# Reshaping a nanobody against a Caulobacter RelE/ParE toxin

The surface this nanobody covers is a short strand and neighbouring stretches of helix on a type II toxin-antitoxin RelE/ParE family toxin from Caulobacter. It mixes hydrophobic side chains with basic ones and offers backbone groups for hydrogen bonding. Every structure and binding effect described here is computed, and none has been measured.

Target sequence: MPPRPEGGVSAAGGDPGKPGLKPVRLSKTATADIRSIGNDIAIDKPRAAEAFVEQIIQRCHSIADAPEGYGLRSAFGTGVRGVAIRPYVILYRVREKDILILGVRHGARRPTPFR

Starting nanobody: QVQLQESGGGLVQAGGSLTLSCAVSGLTLVIGEIGWFRQAPGKEREFVAAIRWKSGSTYYTDSVKGRFTISRDNAKNTVFLQMNSLKPEDTAVYYCAALVGFSSRIDTDEEDYDYWGQGTQVTVSS

Co-folded model of the target and the binder:
Amino acid sequence: MPPRPEGGVSAAGGDPGKPGLKPVRLSKTATADIRSIGNDIAIDKPRAAEAFVEQIIQRCHSIADAPEGYGLRSAFGTGVRGVAIRPYVILYRVREKDILILGVRHGARRPTPFR
Amino acid sequence: QVQLQESGGGLVQAGGSLTLSCAVSGLTLVIGEIGWFRQAPGKEREFVAAIRWKSGSTYYTDSVKGRFTISRDNAKNTVFLQMNSLKPEDTAVYYCAALVGFSSRIDTDEEDYDYWGQGTQVTVSS
């Protein structure tokens, strides 16, 4: 079983919170996208599916370290940014109090905007 | 998606103990934390306790601190709320809820929790 990647920083509970790190939230659409990706891979390679889903999640978590460090993807909507995890792109928006993961889309597919 | 099912509620005398369970299923890798909330008749639902899914860090509202313990079975997708020294004021429907995402601290705001169980009744008699 390949080791699961560990990424991002999660502050301990009870800590009053670290200045400058916004929480990362997954939208219902993003959660469904991740499940669909995992299910497609799992048809033939269930361990690889689990490992890749965990990599997506770790990449999502790591966005908090540099929320505006990734390029804008305006075809997906106003303020939408993208982080590659080949062959997919994680699409997200930086909001006032958090970072919202909008979806995970195949990079070769036609963009559809998020609202 | 994530599904949650509470169990373990019931009638107990004041000073007694009860353990609630929250069975978690679905895409559990997206869970950042599990929280317990409660709603007494005629009152708004309030935060009780939470546990971060990966790290196991915990947080409790002041009124249950020292009496309640939230824990997770590492081998199972089950979260427990051990309730000791129960008081009539603890009477409520207890809900477990899952926050999807990752946070630098435990979140106690119910509106930030994405998935909810159907609740289990706890009644503490004097």

Residues are numbered sequentially along each chain, without an antibody numbering scheme.

At the start, the binder's CDR3 lies along the strand. Its Phe102 forms a backbone hydrogen bond with the target's Val24 and rests against Val24, Leu26, Ile57 and His61. The binder's Leu99 and Val100 meet the target's Arg25 and Leu26 respectively, and its Asp107 forms a salt bridge with Arg25. In CDR1, Leu27, Leu29 and Val30 together cover the target's Leu26, Ile34, Arg35 and Ile57.

Each round alters the parent, meaning the best design so far, and is judged against it.

## Round 1: V100L+R105G

This pair makes the modelled interaction far weaker. In the parent, Val100 sits against the target's Leu26, while Arg105, also in CDR3, only grazes Ala11, Ala12 and Asp15. The variant has no reliable placement on the target. Leucine may crowd the strand, or glycine may loosen the loop, but the two effects cannot be separated. Neither change is kept.

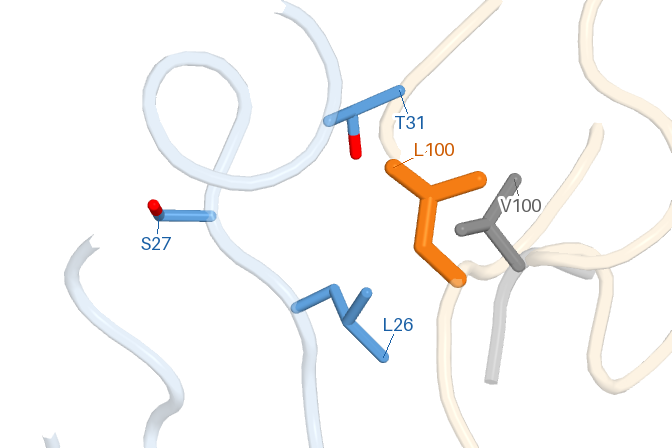
V100L near the target's Leu26, Ser27 and Thr31, with the old side chain gray, the new one orange and target residues blue. In every panel, a dashed line is a polar contact in that particular model; a bond that most other predictions lack is treated as absent in the text.

## Round 2: S104L

With S104L, the modelled interaction again weakens sharply. Ser104 in CDR3 brushes the target's Lys18 and Leu21, and with leucine there the complex cannot be placed with confidence. Light contact does not guarantee spare room, and the larger side chain may not fit. Serine stays.

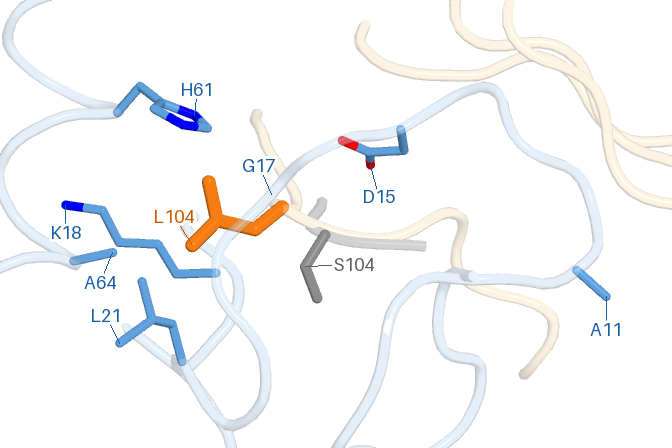
S104L with the target's Asp15, Lys18, Leu21 and His61.

## Round 3: V100A

V100A strengthens the modelled interaction. Valine leans on the target's Leu26, whereas alanine makes a backbone-to-backbone hydrogen bond with it. The binder shifts, bringing its Tyr115 against the target's Lys28, though its Arg105 also approaches the like-charged Arg4.

A smaller side chain plausibly lets the two backbones draw together, which would also fit the result with leucine in round 1. This design becomes the parent.

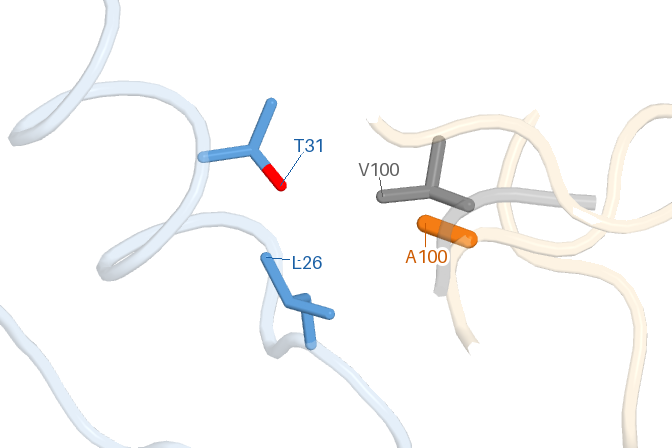
V100A beside the target's Leu26 and Thr31.

## Round 4: D114S

The modelled interaction gets stronger with D114S. This CDR3 position retains its backbone hydrogen bond to the target's Lys28, and serine now nestles against that residue too. As the pose adjusts, the binder's Tyr115 gains a hydrogen bond and packing with Thr31. The binder's Gln1 leaves Thr31, and its Ser55 leaves Gly14.

An acid might seem the natural neighbour for lysine, but a compact, neutral residue appears to seat this end of the loop better. D114S is carried forward.

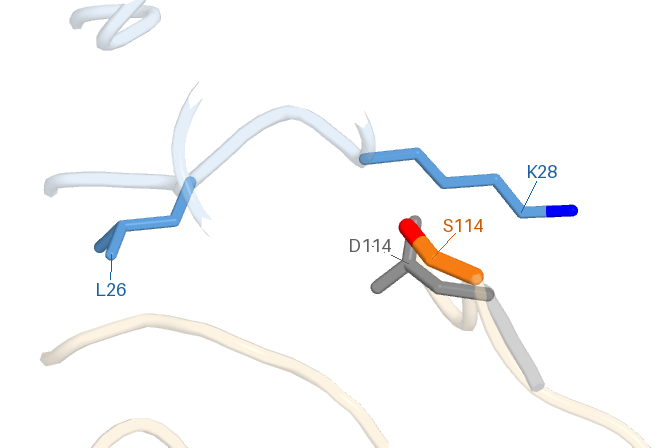
D114S next to the target's Leu26 and Lys28.

## Round 5: T108P

T108P leaves the modelled interaction much weaker. Thr108 in CDR3 only skims the target's Pro2, Pro3 and Arg4, yet the proline variant finds no dependable binding position. Proline restricts the backbone and removes an amide hydrogen, so it may distort the loop. The parent stands.

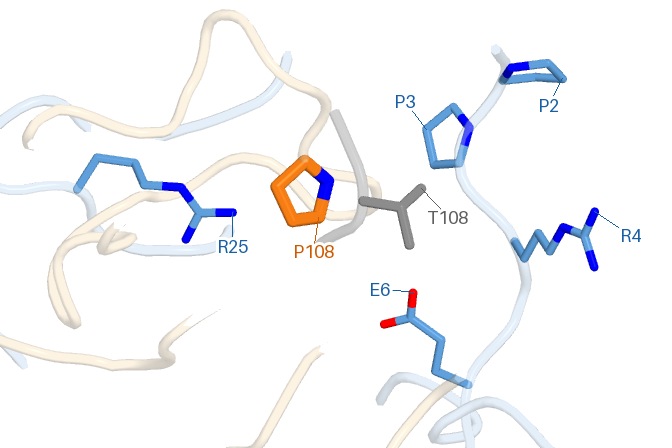
T108P laid onto the parent's pose, near the target's Pro2, Pro3, Arg4 and Arg25.

## Round 6: I106V

Trimming Ile106 to valine weakens the modelled interaction. In CDR3, the isoleucine makes glancing contact with the target's Arg4, while valine holds no consistent contact. The binder moves, and its Tyr115 no longer lies against Thr31. Ile106 may therefore help position the loop, and it is retained.

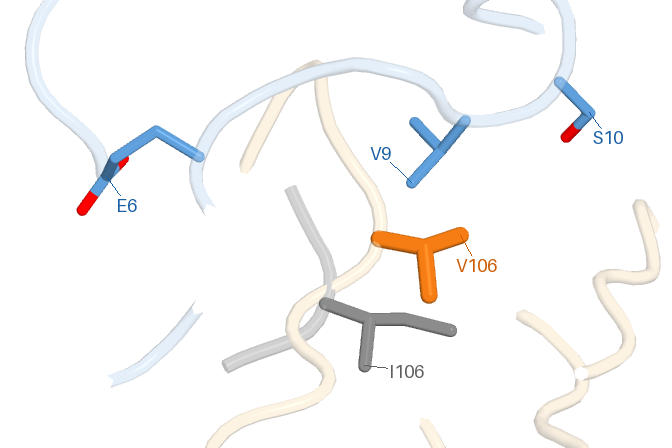
I106V with the target's Glu6, Val9 and Ser10.

## Round 7: S57H+S103R

Together, these changes make the modelled interaction far weaker. Ser57 in CDR2 has no lasting contact with the target, and Ser103 in CDR3 lightly meets its Pro23 and Arg25. The variant's placement is uncertain. A bulky positive charge beside Arg25 could be unfavourable, but the histidine may also contribute. Both are dropped.

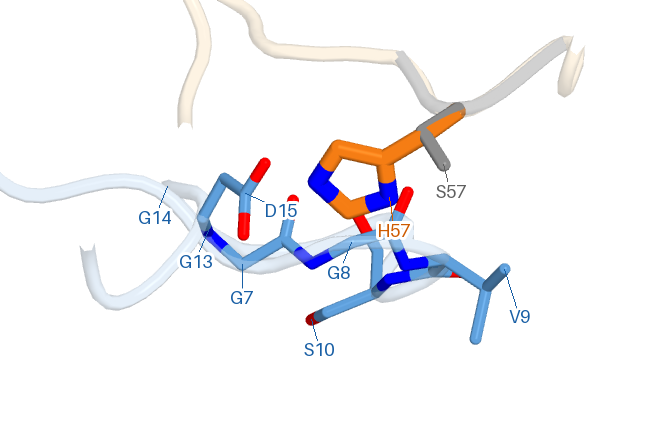
S57H laid onto the parent's pose, near the target's Val9, Ser10, Gly14 and Asp15.

## Round 8: G101Y

A large weakening of the modelled interaction follows G101Y. Gly101 lies close to the target's Val24, Arg25 and Leu26, between the two binder residues that pair with that strand's backbone. Tyrosine yields no trustworthy pose, probably because its ring has no room there. Glycine remains.

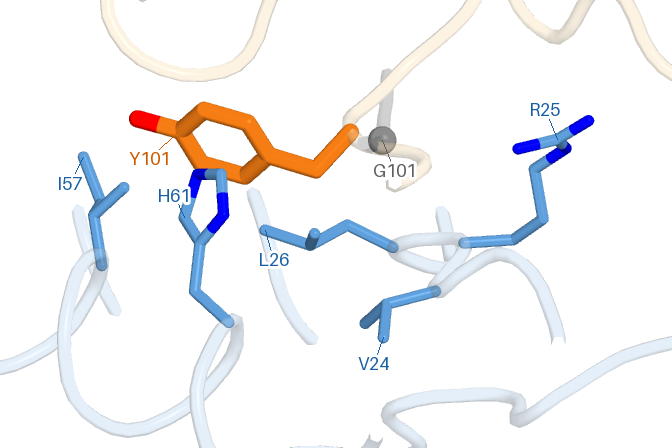
G101Y laid onto the parent's pose, with the target's Val24, Arg25, Leu26, Ile57 and His61.

## Round 9: D107M+D112Y

The modelled interaction grows stronger with this CDR3 pair. Asp107 gives up its salt bridge to the target's Arg25, and methionine settles against Pro23. Asp112 sits near the target's similarly charged Asp98, whereas tyrosine covers Pro23 and Arg25.

The pose shifts, adding a backbone hydrogen bond from the binder's Glu111 to Arg25 and returning its Gln1 to Thr31. The binder's Leu29, Leu99 and Phe102 lose their packing against Ile57, Arg25 and Val24, respectively.

Relieving repulsion and covering the proline's nonpolar ring may outweigh these losses, though neither change can be credited alone. Both enter the parent.

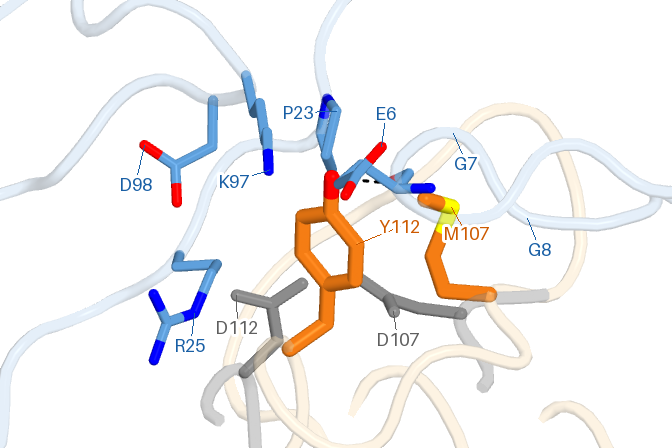
D107M+D112Y around the target's Pro23, Arg25, Lys97 and Asp98.

## Round 10: Y115Q

Y115Q gives a weaker modelled interaction. Glutamine at the end of CDR3 still lies against the target's Lys28, but the binder's Gln1 and Val30 both lose their packing with Thr31. The aromatic ring may support these neighbouring contacts better than a flexible amide does. Tyrosine is kept.

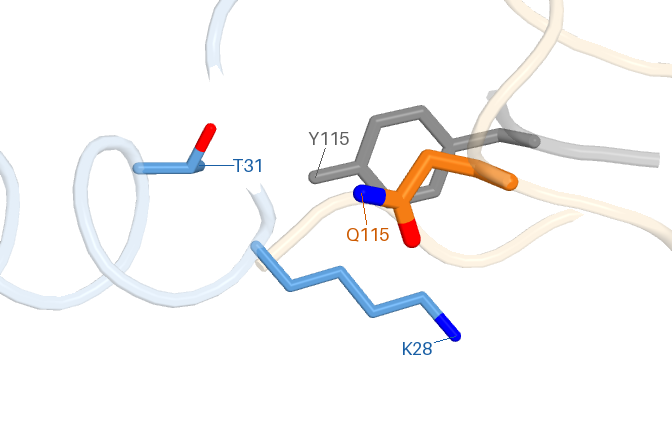
Y115Q beside the target's Lys28 and Thr31.

## Round 11: S114R

Under S114R, the modelled interaction becomes much weaker. In the current parent, Ser114 hydrogen-bonds to the target's Arg25. Arginine instead bonds to the backbone of Leu26 and presses against Ser27 and Lys28. The binder shifts, and its Gln1 comes away from Thr31 and Ala32. The new contacts apparently cannot offset a long, positive side chain amid basic target residues, and the change is discarded.

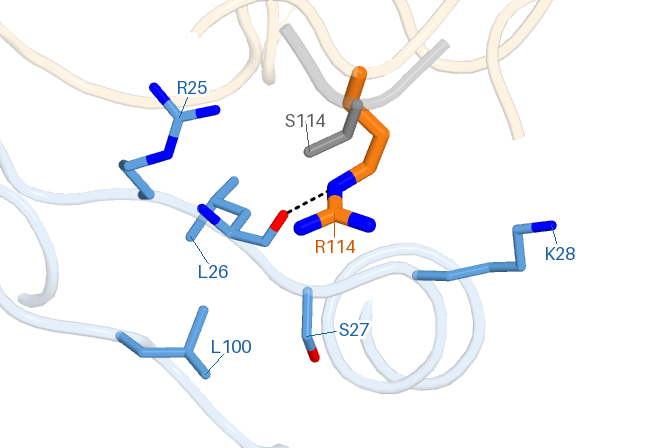
S114R among the target's Arg25, Leu26, Ser27 and Lys28.

## Round 12: M107F+D109L

This combination weakens the modelled interaction greatly. Phenylalanine meets the target's Pro23 as methionine does, but the binder's Tyr112 loses its hold there. Asp109 has no regular target contact, and leucine merely grazes Arg4, Pro5 and Gly7. The binder's Thr108 gains a hydrogen bond to the backbone of Gly8.

The rigid ring may displace Tyr112, although D109L could also be responsible. The parent is unchanged.

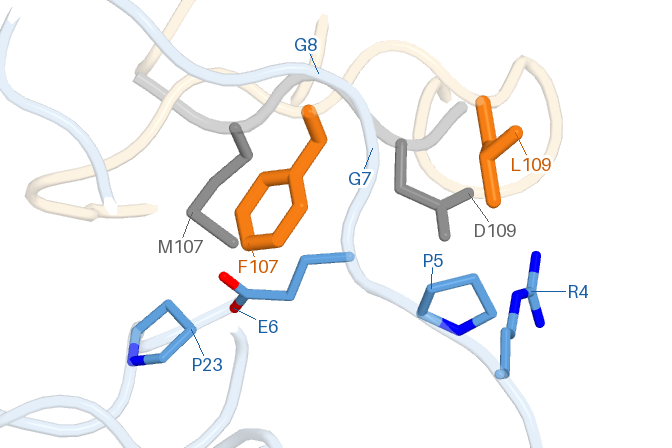
M107F+D109L with the target's Arg4, Pro5, Gly7, Gly8 and Pro23.

## Round 13: S114D

Restoring aspartate with S114D makes the modelled interaction weaker. Serine's hydrogen bond to the target's Arg25 becomes a salt bridge, and the pose moves. These contacts alone do not explain the loss. Together with rounds 4 and 11, it suggests that this site prefers a small, uncharged side chain, so serine stays.

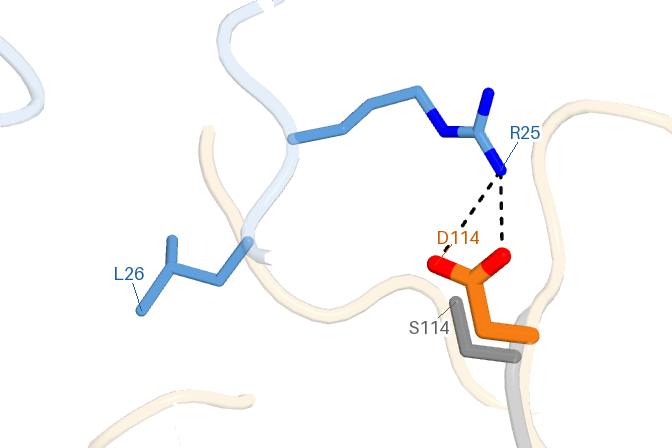
S114D next to the target's Arg25 and Leu26.

## Round 14: L99G

The modelled interaction weakens with L99G. By now Leu99 only brushes the target's Val24, and glycine has no persistent contact. The binder shifts, and its Tyr112 slips off Pro23. Leucine may brace CDR3, so it is retained.

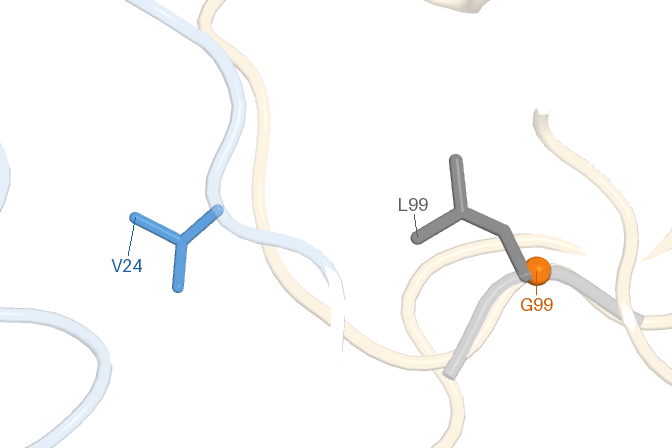
L99G near the target's Val24.

## Round 15: G101E

G101E makes the modelled interaction far weaker. Gly101 lightly contacts the target's Val24, Arg25, Leu26 and His61, and the glutamate variant cannot be positioned reliably, despite the nearby positive charge. As with tyrosine, the likely problem is lack of space or a backbone shape that needs glycine. The change is set aside.

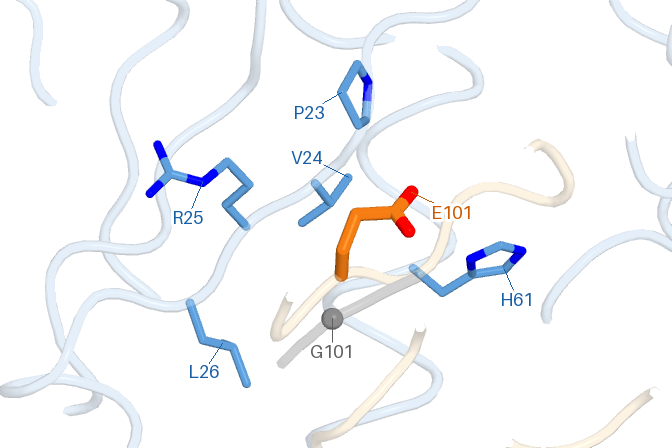
G101E with the target's Pro23, Val24, Arg25, Leu26 and His61.

## The resulting design

The best design comes from round 9 and carries V100A+D107M+D112Y+D114S. Its modelled interaction is far stronger than the starting nanobody's, and its interface is predicted with confidence.

Final nanobody: QVQLQESGGGLVQAGGSLTLSCAVSGLTLVIGEIGWFRQAPGKEREFVAAIRWKSGSTYYTDSVKGRFTISRDNAKNTVFLQMNSLKPEDTAVYYCAALAGFSSRIMTDEEYYSYWGQGTQVTVSS

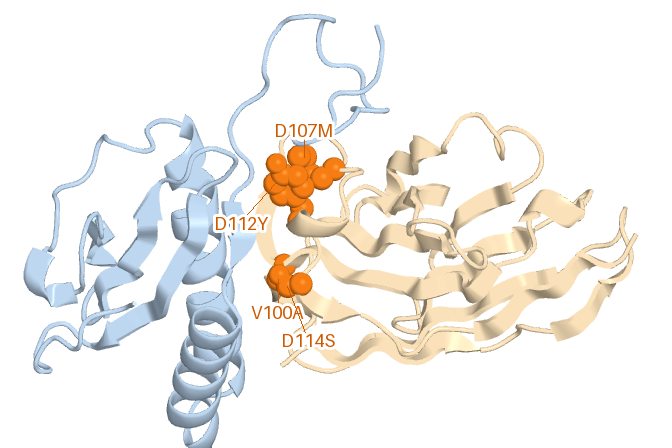
The whole final complex, with the target pale blue, the binder pale orange and side chains that differ from the start shown as orange spheres.

## What this target wants from a binder

The predictions favor close backbone pairing with the target's strand. In the binder, that means a small Ala100 opposite Leu26, glycine at 101, and Phe102 bonding to Val24 while its ring meets His61.

Around the strand, they favor nonpolar cover for the target's Pro23 from Met107 and Tyr112, tested only as a pair, a small neutral Ser114 at Arg25, and an aromatic Tyr115 against Lys28. The binder's Glu111 adds a salt bridge to Lys97. Its Gln1, Leu27, Leu29 and Val30 cover the helices, and Tyr59 meets the target's Val9 to Ala11, though none of these positions is varied here.

The predictions argue against bulk at binder positions 101 and 104, either charge at 114, proline at 108, and trimming Leu99 or Ile106. They also caution against choosing a residue only because it could form a salt bridge: on this surface, close fit appears to count for more.